Scientist: This site mixes exposed hydrophobic side chains with arginines and lysines, so a binder faces both greasy surface and charge. The target is a bacterial Spo0A C-terminal domain-containing protein, and the binder is a 68-residue minibinder.

Target: MAEHIFERLARERGITIEEMRAIISSRIEKGWNDPNPEKRAQWRRIPCKGELPTPDEWLQYAVMRIKENGRDELLRKYLNW

Starting design: SEENSLGFMLLDVIERTIKENEDKSPKEIKKAISKAAKKFIKDNKGIMEPDWYILIDAVVAGVDEAIN

A model of the two together, with the target as the first chain:
């Protein structure tokens, strides 16, 4: 699902999808290895199959978290969702 | 670094924006999110490297697709 988003955004910015992915991966790696343990712990919550989350895994986590925390939280609570 | 918190601060802002606009249409919520993302960029430009704009755009695009 994330591939078409990365393709569109890369095209809008005049870079390749590989460059787009490299930029995102570089930021993930910086957070993943942050010397501050509290900041590092936030990044380490991102599920990954390998040693570092892919851009796809990062985006999926971000969207899923926003959906769970942003909408229907109180409604789910009251409706036994 | 301070920058490494930006990604999670953005998620908090978007989550709050959705909650504050839960009574509105999906189109109105999407617009509120776009506005909030622009404000987040403005508020943090002193510590935000330009490559963060790519991550912010990706999150906003992903949320837009999740909201029907």
């Amino acid at each position: 699902m994330a591939e078409h988003i990365f393709e569109r955004l890369a095209r809008e910015r005049g870079i390749t999808i590989e460059e787009m992915r490299a930029i995102i991966s570089s930021r993930i790696e910086k957070g993943w290895n942050d010397p501050n343990p509290e900041k590092r712990a936030q990044w380490r919550r991102i599920p990954c199959k390998g040693e570092l989350p892919t851009p796809d895994e990062w985006l999926q986590y971000a969207v899923m978290r926003i959906k769970e925390n942003g909408r229907d939280e109180l409604l789910r609570k009251y409706l036994n969702w | 670094s301070e920058e490494n918190s930006l990604g999670f601060m953005l998620l908090d802002v978007i989550e709050r924006t959705i909650k504050e606009n839960e009574d509105k249409s999906p189109k109105e919520i999407k617009k509120a999110i776009s506005k909030a993302a622009k404000k987040f960029i403005k508020d943090n430009k002193g510590i935000m490297e330009p490559d963060w704009y790519i991550l912010i755009d990706a999150v906003v695009a992903g949320v837009d697709e999740a909201i029907n």

How does the binder change E65L fare?

Colleague: Every structure and outcome here is a computed prediction of binding, not a measurement. E65L is computed to be strongly unfavorable. The glutamate, in binder helix 3, hydrogen-bonds to target H4 and rests against H4 and I5. Leucine cannot make that bond, which may be why no reliable pose emerges.

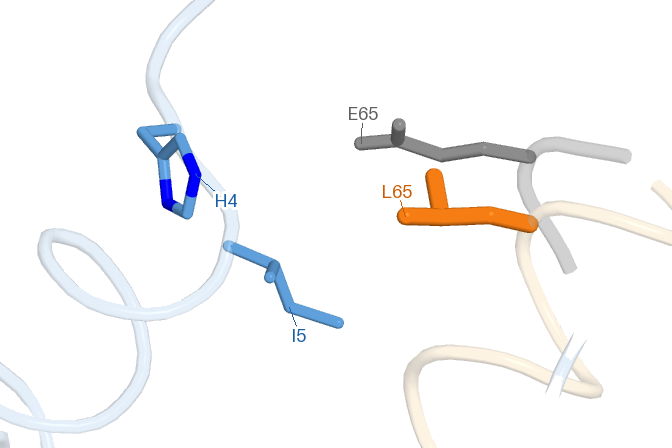
E65L near target H4 and I5, with the old side chain gray, the new one orange and target residues blue. The close-ups each come from a single predicted structure, whose polar contacts are dashed; some don't hold up in repeat predictions, and the text doesn't count them.

Scientist: What about S5I?

Colleague: Predicted affinity decreases sharply. The serine, in binder helix 1, only grazes target K39 and Q42, and with isoleucine the binder's placement becomes uncertain. Such faint contacts don't explain the loss.

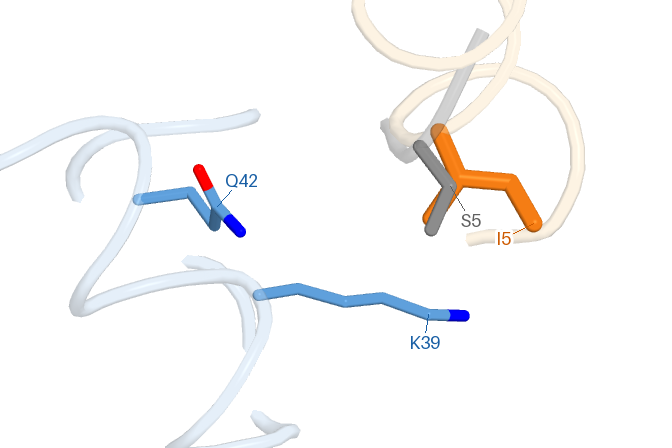
S5I beside target K39 and Q42.

Scientist: And E15L?

Colleague: It underperforms badly in silico. This helix 1 glutamate forms a salt bridge with target R65, hydrogen-bonds to N69 and lies against I66. Leucine can supply neither polar interaction, a plausible reason that no convincing complex appears.

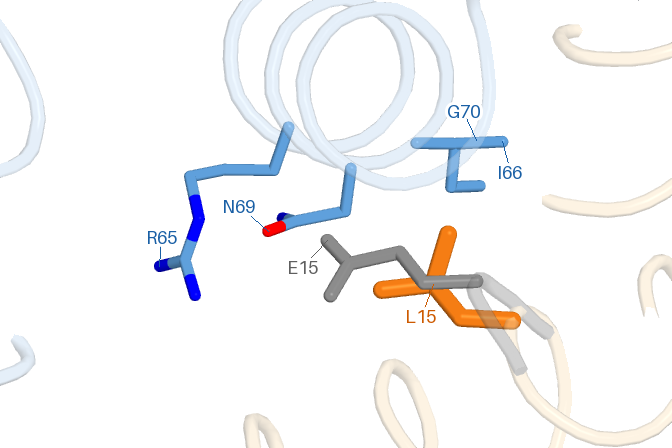
E15L with target R65, I66, N69 and G70.

Scientist: Suppose N4H, Y53W and A61W come together.

Colleague: The combination is computed to be highly unfavorable. Binder N4 hydrogen-bonds to target D34, W43 and the K30 backbone. In helix 3, Y53 skims target R13 and A61 touches target I5. Larger rings might crowd the interface, but without a dependable pose I can't single one out.

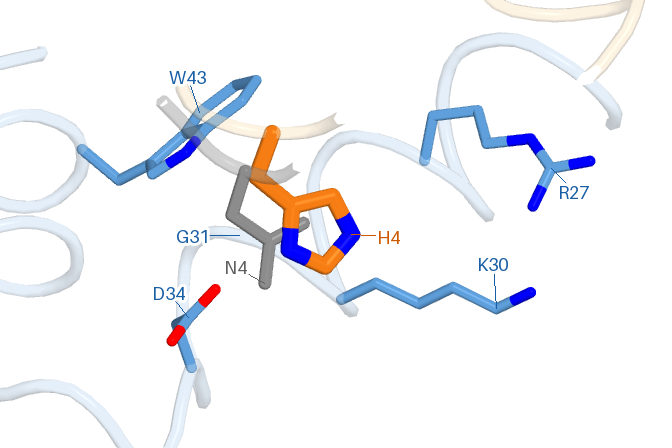
N4H among target R27, K30, G31, D34 and W43.

Scientist: What happens with S1M, F8L and E65I?

Colleague: Predicted affinity decreases steeply, and the docking is unresolved. Binder S1 bonds through its backbone to target D34 and K39, while F8 sits against target Q42 and W43. The variant removes that aromatic ring and again takes away the side chain that bonds to target H4. Either could matter.

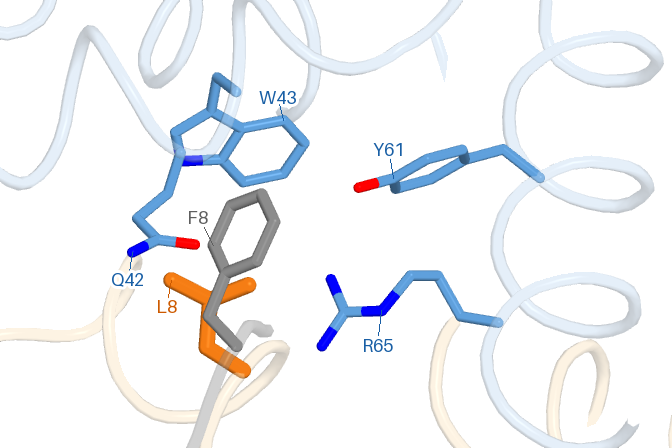
F8L near target Q42, W43, Y61 and R65.

Scientist: How does E15K compare?

Colleague: It underperforms the starting design in silico. Lysine still lies against target I66 and N69, but the R65 salt bridge and N69 hydrogen bond disappear, and binder N4 loses some contacts. As with leucine, the missing carboxylate seems important, though lysine does less harm.

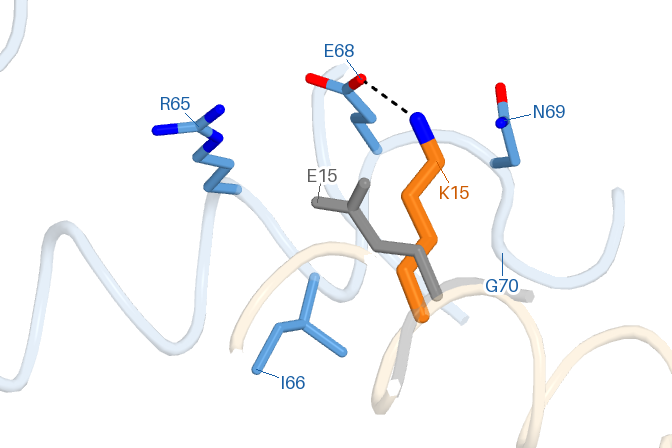
E15K alongside target R65, I66, E68, N69 and G70.

Scientist: Take E2I, E15Q and L55A as a set.

Colleague: That variant is computed to be very unfavorable, with no trustworthy pose. Binder E2 hardly reaches target K39. Glutamine removes the charge that paired with target R65, and alanine removes most of a side chain nestled against target I24, R27 and W58. Their effects can't be separated.

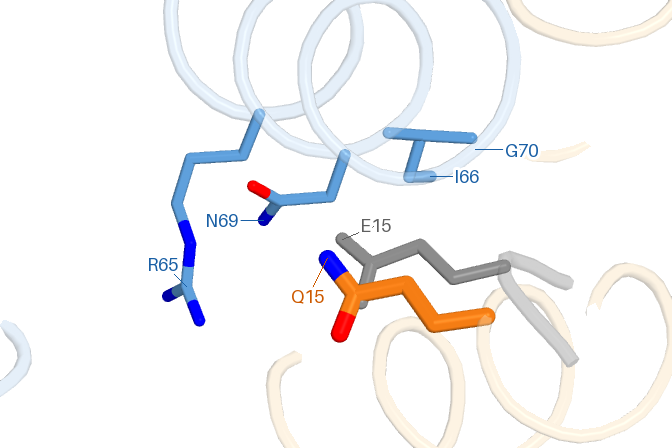
E15Q with target R65, I66, N69 and G70.

Scientist: What does D57Y do?

Colleague: Predicted affinity decreases greatly. The helix 3 aspartate pairs with target R13 and contacts L9, whereas tyrosine merely brushes L9. Binder N4 and W52 also lose contacts. I infer that this spot needs charge more than bulk.

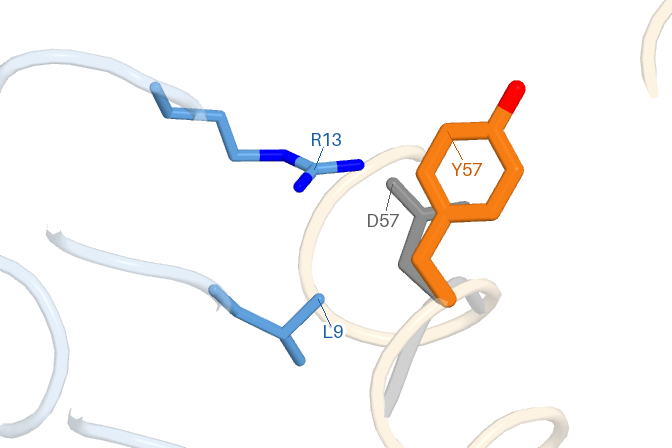
D57Y next to target L9 and R13.

Scientist: And A58G?

Colleague: In silico, it underperforms by a wide margin and yields no credible complex. The binder's alanine touches the target's W58. Glycine removes that methyl group and tends to destabilize helices, so both packing and helix 3 may suffer.

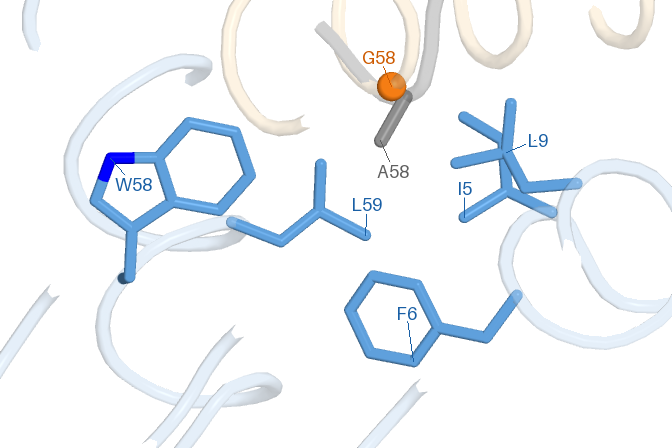
A58G facing target I5, F6, L9, W58 and L59.

Scientist: Where does I67E land?

Colleague: It is computed to be markedly unfavorable. Neither side chain keeps a lasting target contact from this binder loop. Elsewhere, binder E49 gains a salt bridge to target K30, while binder N4 and L11 lose contacts. The effect may be indirect, and the cause is unclear.

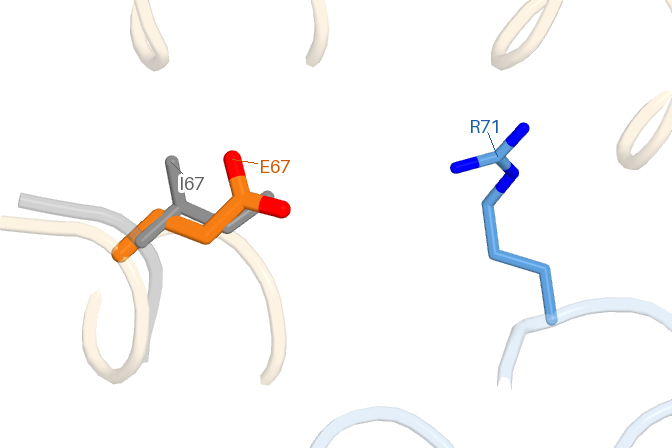
I67E with target R71.

Scientist: How about L11F?

Colleague: Predicted affinity increases, making this the best design so far. From helix 1, phenylalanine meets the same target residues as leucine, A62, R65 and I66, while binder D51 loses some packing. The broader ring may cover that patch more fully, though no new partner accounts for the gain.

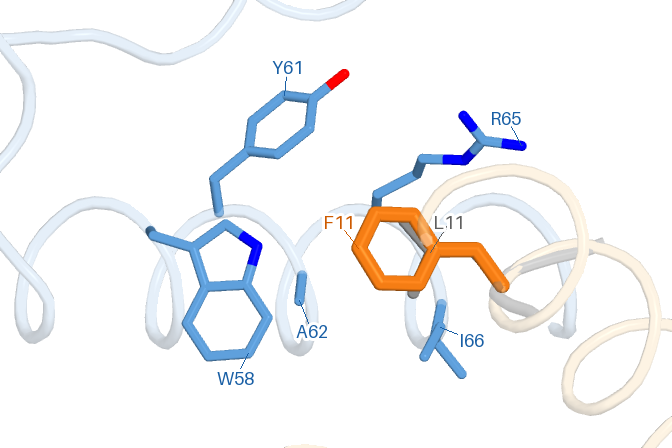
L11F beside target W58, Y61, A62, R65 and I66.

Scientist: What if E49H is added to that?

Colleague: It outperforms the L11F design in silico and is carried forward. In that design, the loop glutamate scarcely meets target R27, whereas histidine settles against it. Binder D51 gains contact with target I23 but loses its R27 salt bridge. A ring lying against arginine may compensate.

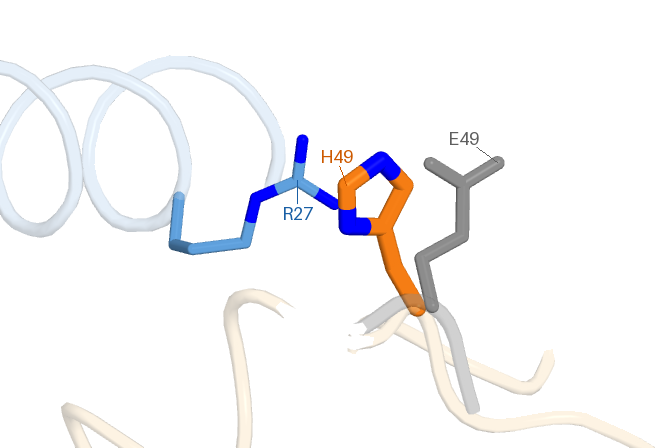
E49H next to target R27.

Scientist: Consider D23I, W52E and A66M.

Colleague: Against the best design so far, predicted affinity decreases substantially. Binder loop position 23 stays clear of the target. W52E trades contact with target W43 for a salt bridge to R27, and M66 reaches target V63 and K67, where alanine just skimmed V63. Other contacts slip, including binder F11 against target I66. Losing the tryptophan could be costly, but it isn't tested alone.

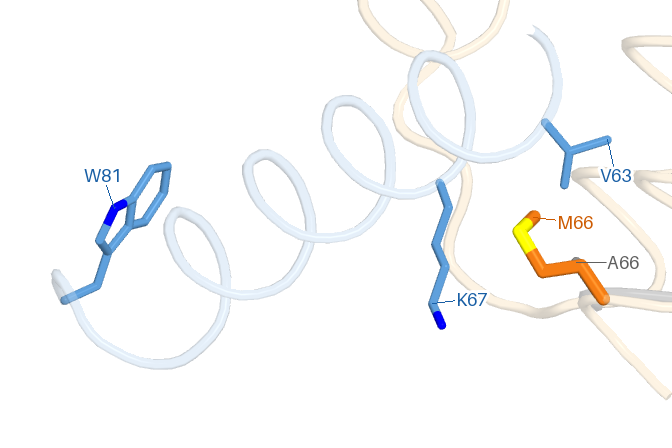
A66M near target V63, K67 and W81.

Scientist: And N4D, I54W and V63I?

Colleague: Together they underperform severely in silico, leaving the pose in doubt. Aspartate puts negative charge at a position that bonded to target D34. Tryptophan may be too large where binder I54 fits against target R13, M20, I23 and I24. V63I enlarges a side chain touching target I66. Any of them could contribute.

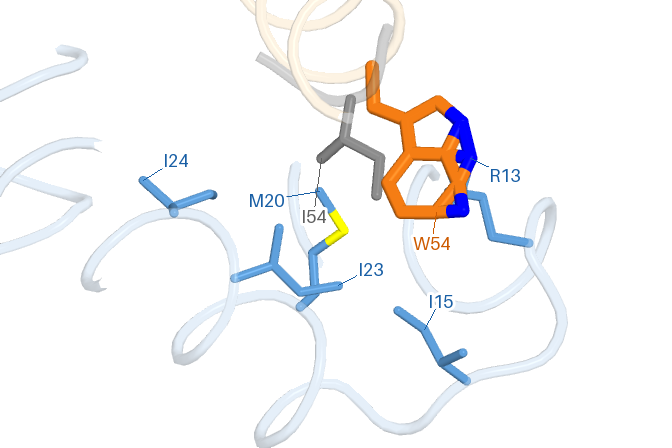
I54W among target R13, I15, M20, I23 and I24.

Scientist: What comes of G7F, F11L and A58V?

Colleague: The trio is computed to be favorable and becomes the best design so far. Binder G7 had no stable target contact, but F7 reaches target W43, W58, Y61 and A62. Binder V58 presses against target F6, L9, W58 and L59, which alanine only grazed in the preceding design. Position 11 returns to leucine with the same partners, and binder H49 and D51 gain polar bonds to target R27. Fuller hydrophobic packing probably helps, but no single change can take the credit.

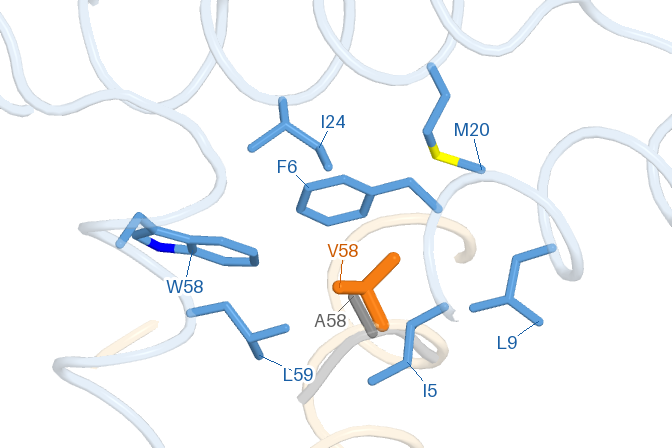
A58V facing target I5, F6, L9, M20, I24, W58 and L59.

Scientist: What about F7N, D12N and I54G?

Colleague: They are computed to be deeply unfavorable, and no firm pose is found. The binder gives up its ring at position 7, the charge pairing D12 with target R65, and the side chain covering target R13, M20 and I23. Each loss is a plausible cause.

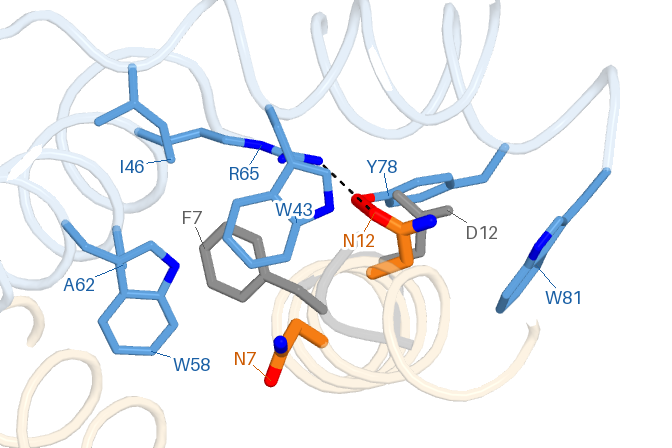
F7N and D12N with target W43, I46, W58, A62, R65, Y78 and W81.

Scientist: Which design comes out best overall?

Colleague: The one carrying G7F, E49H and A58V, with leucine restored at position 11. Its predicted affinity is far higher than the starting design's, and its interface is modelled with confidence.

Final design: SEENSLFFMLLDVIERTIKENEDKSPKEIKKAISKAAKKFIKDNKGIMHPDWYILIDVVVAGVDEAIN

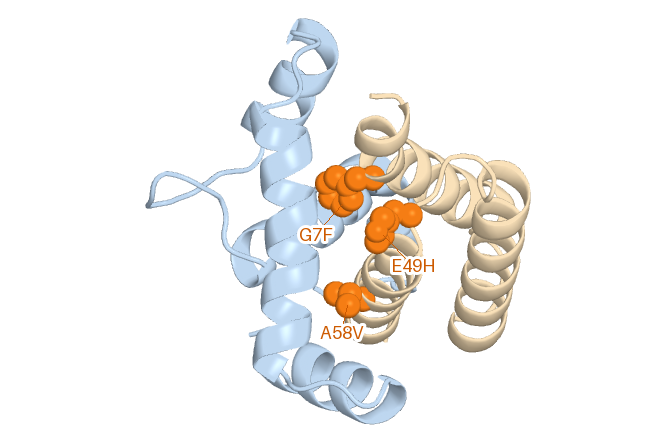
The final complex, target pale blue and binder pale orange, with side chains that differ from the start as orange spheres.

Scientist: So what does this target want from a binder?

Colleague: The predictions favor a hydrophobic center bordered by matched polar groups. In the center, that means an aromatic at binder position 7 and valine at 58, both against target W58, though their support comes from a joint change. Leucine or phenylalanine suits position 11. The best design also keeps F8, W52, I54 and L55 as packing residues.

Around the border, the predictions favor binder E15 for target R65 and N69, D57 for target R13, E65 for target H4, and histidine at 49 for target R27. Binder N4's hydrogen bonds and D12's salt bridge look worth keeping, although neither is changed alone.

They disfavor swapping the acids at 15, 57 and 65 for hydrophobic residues, reversing the charge at 15, or putting glycine at 58. Even positions with little target contact need care, since isoleucine at binder position 5 and glutamate at 67 each carry a large predicted cost.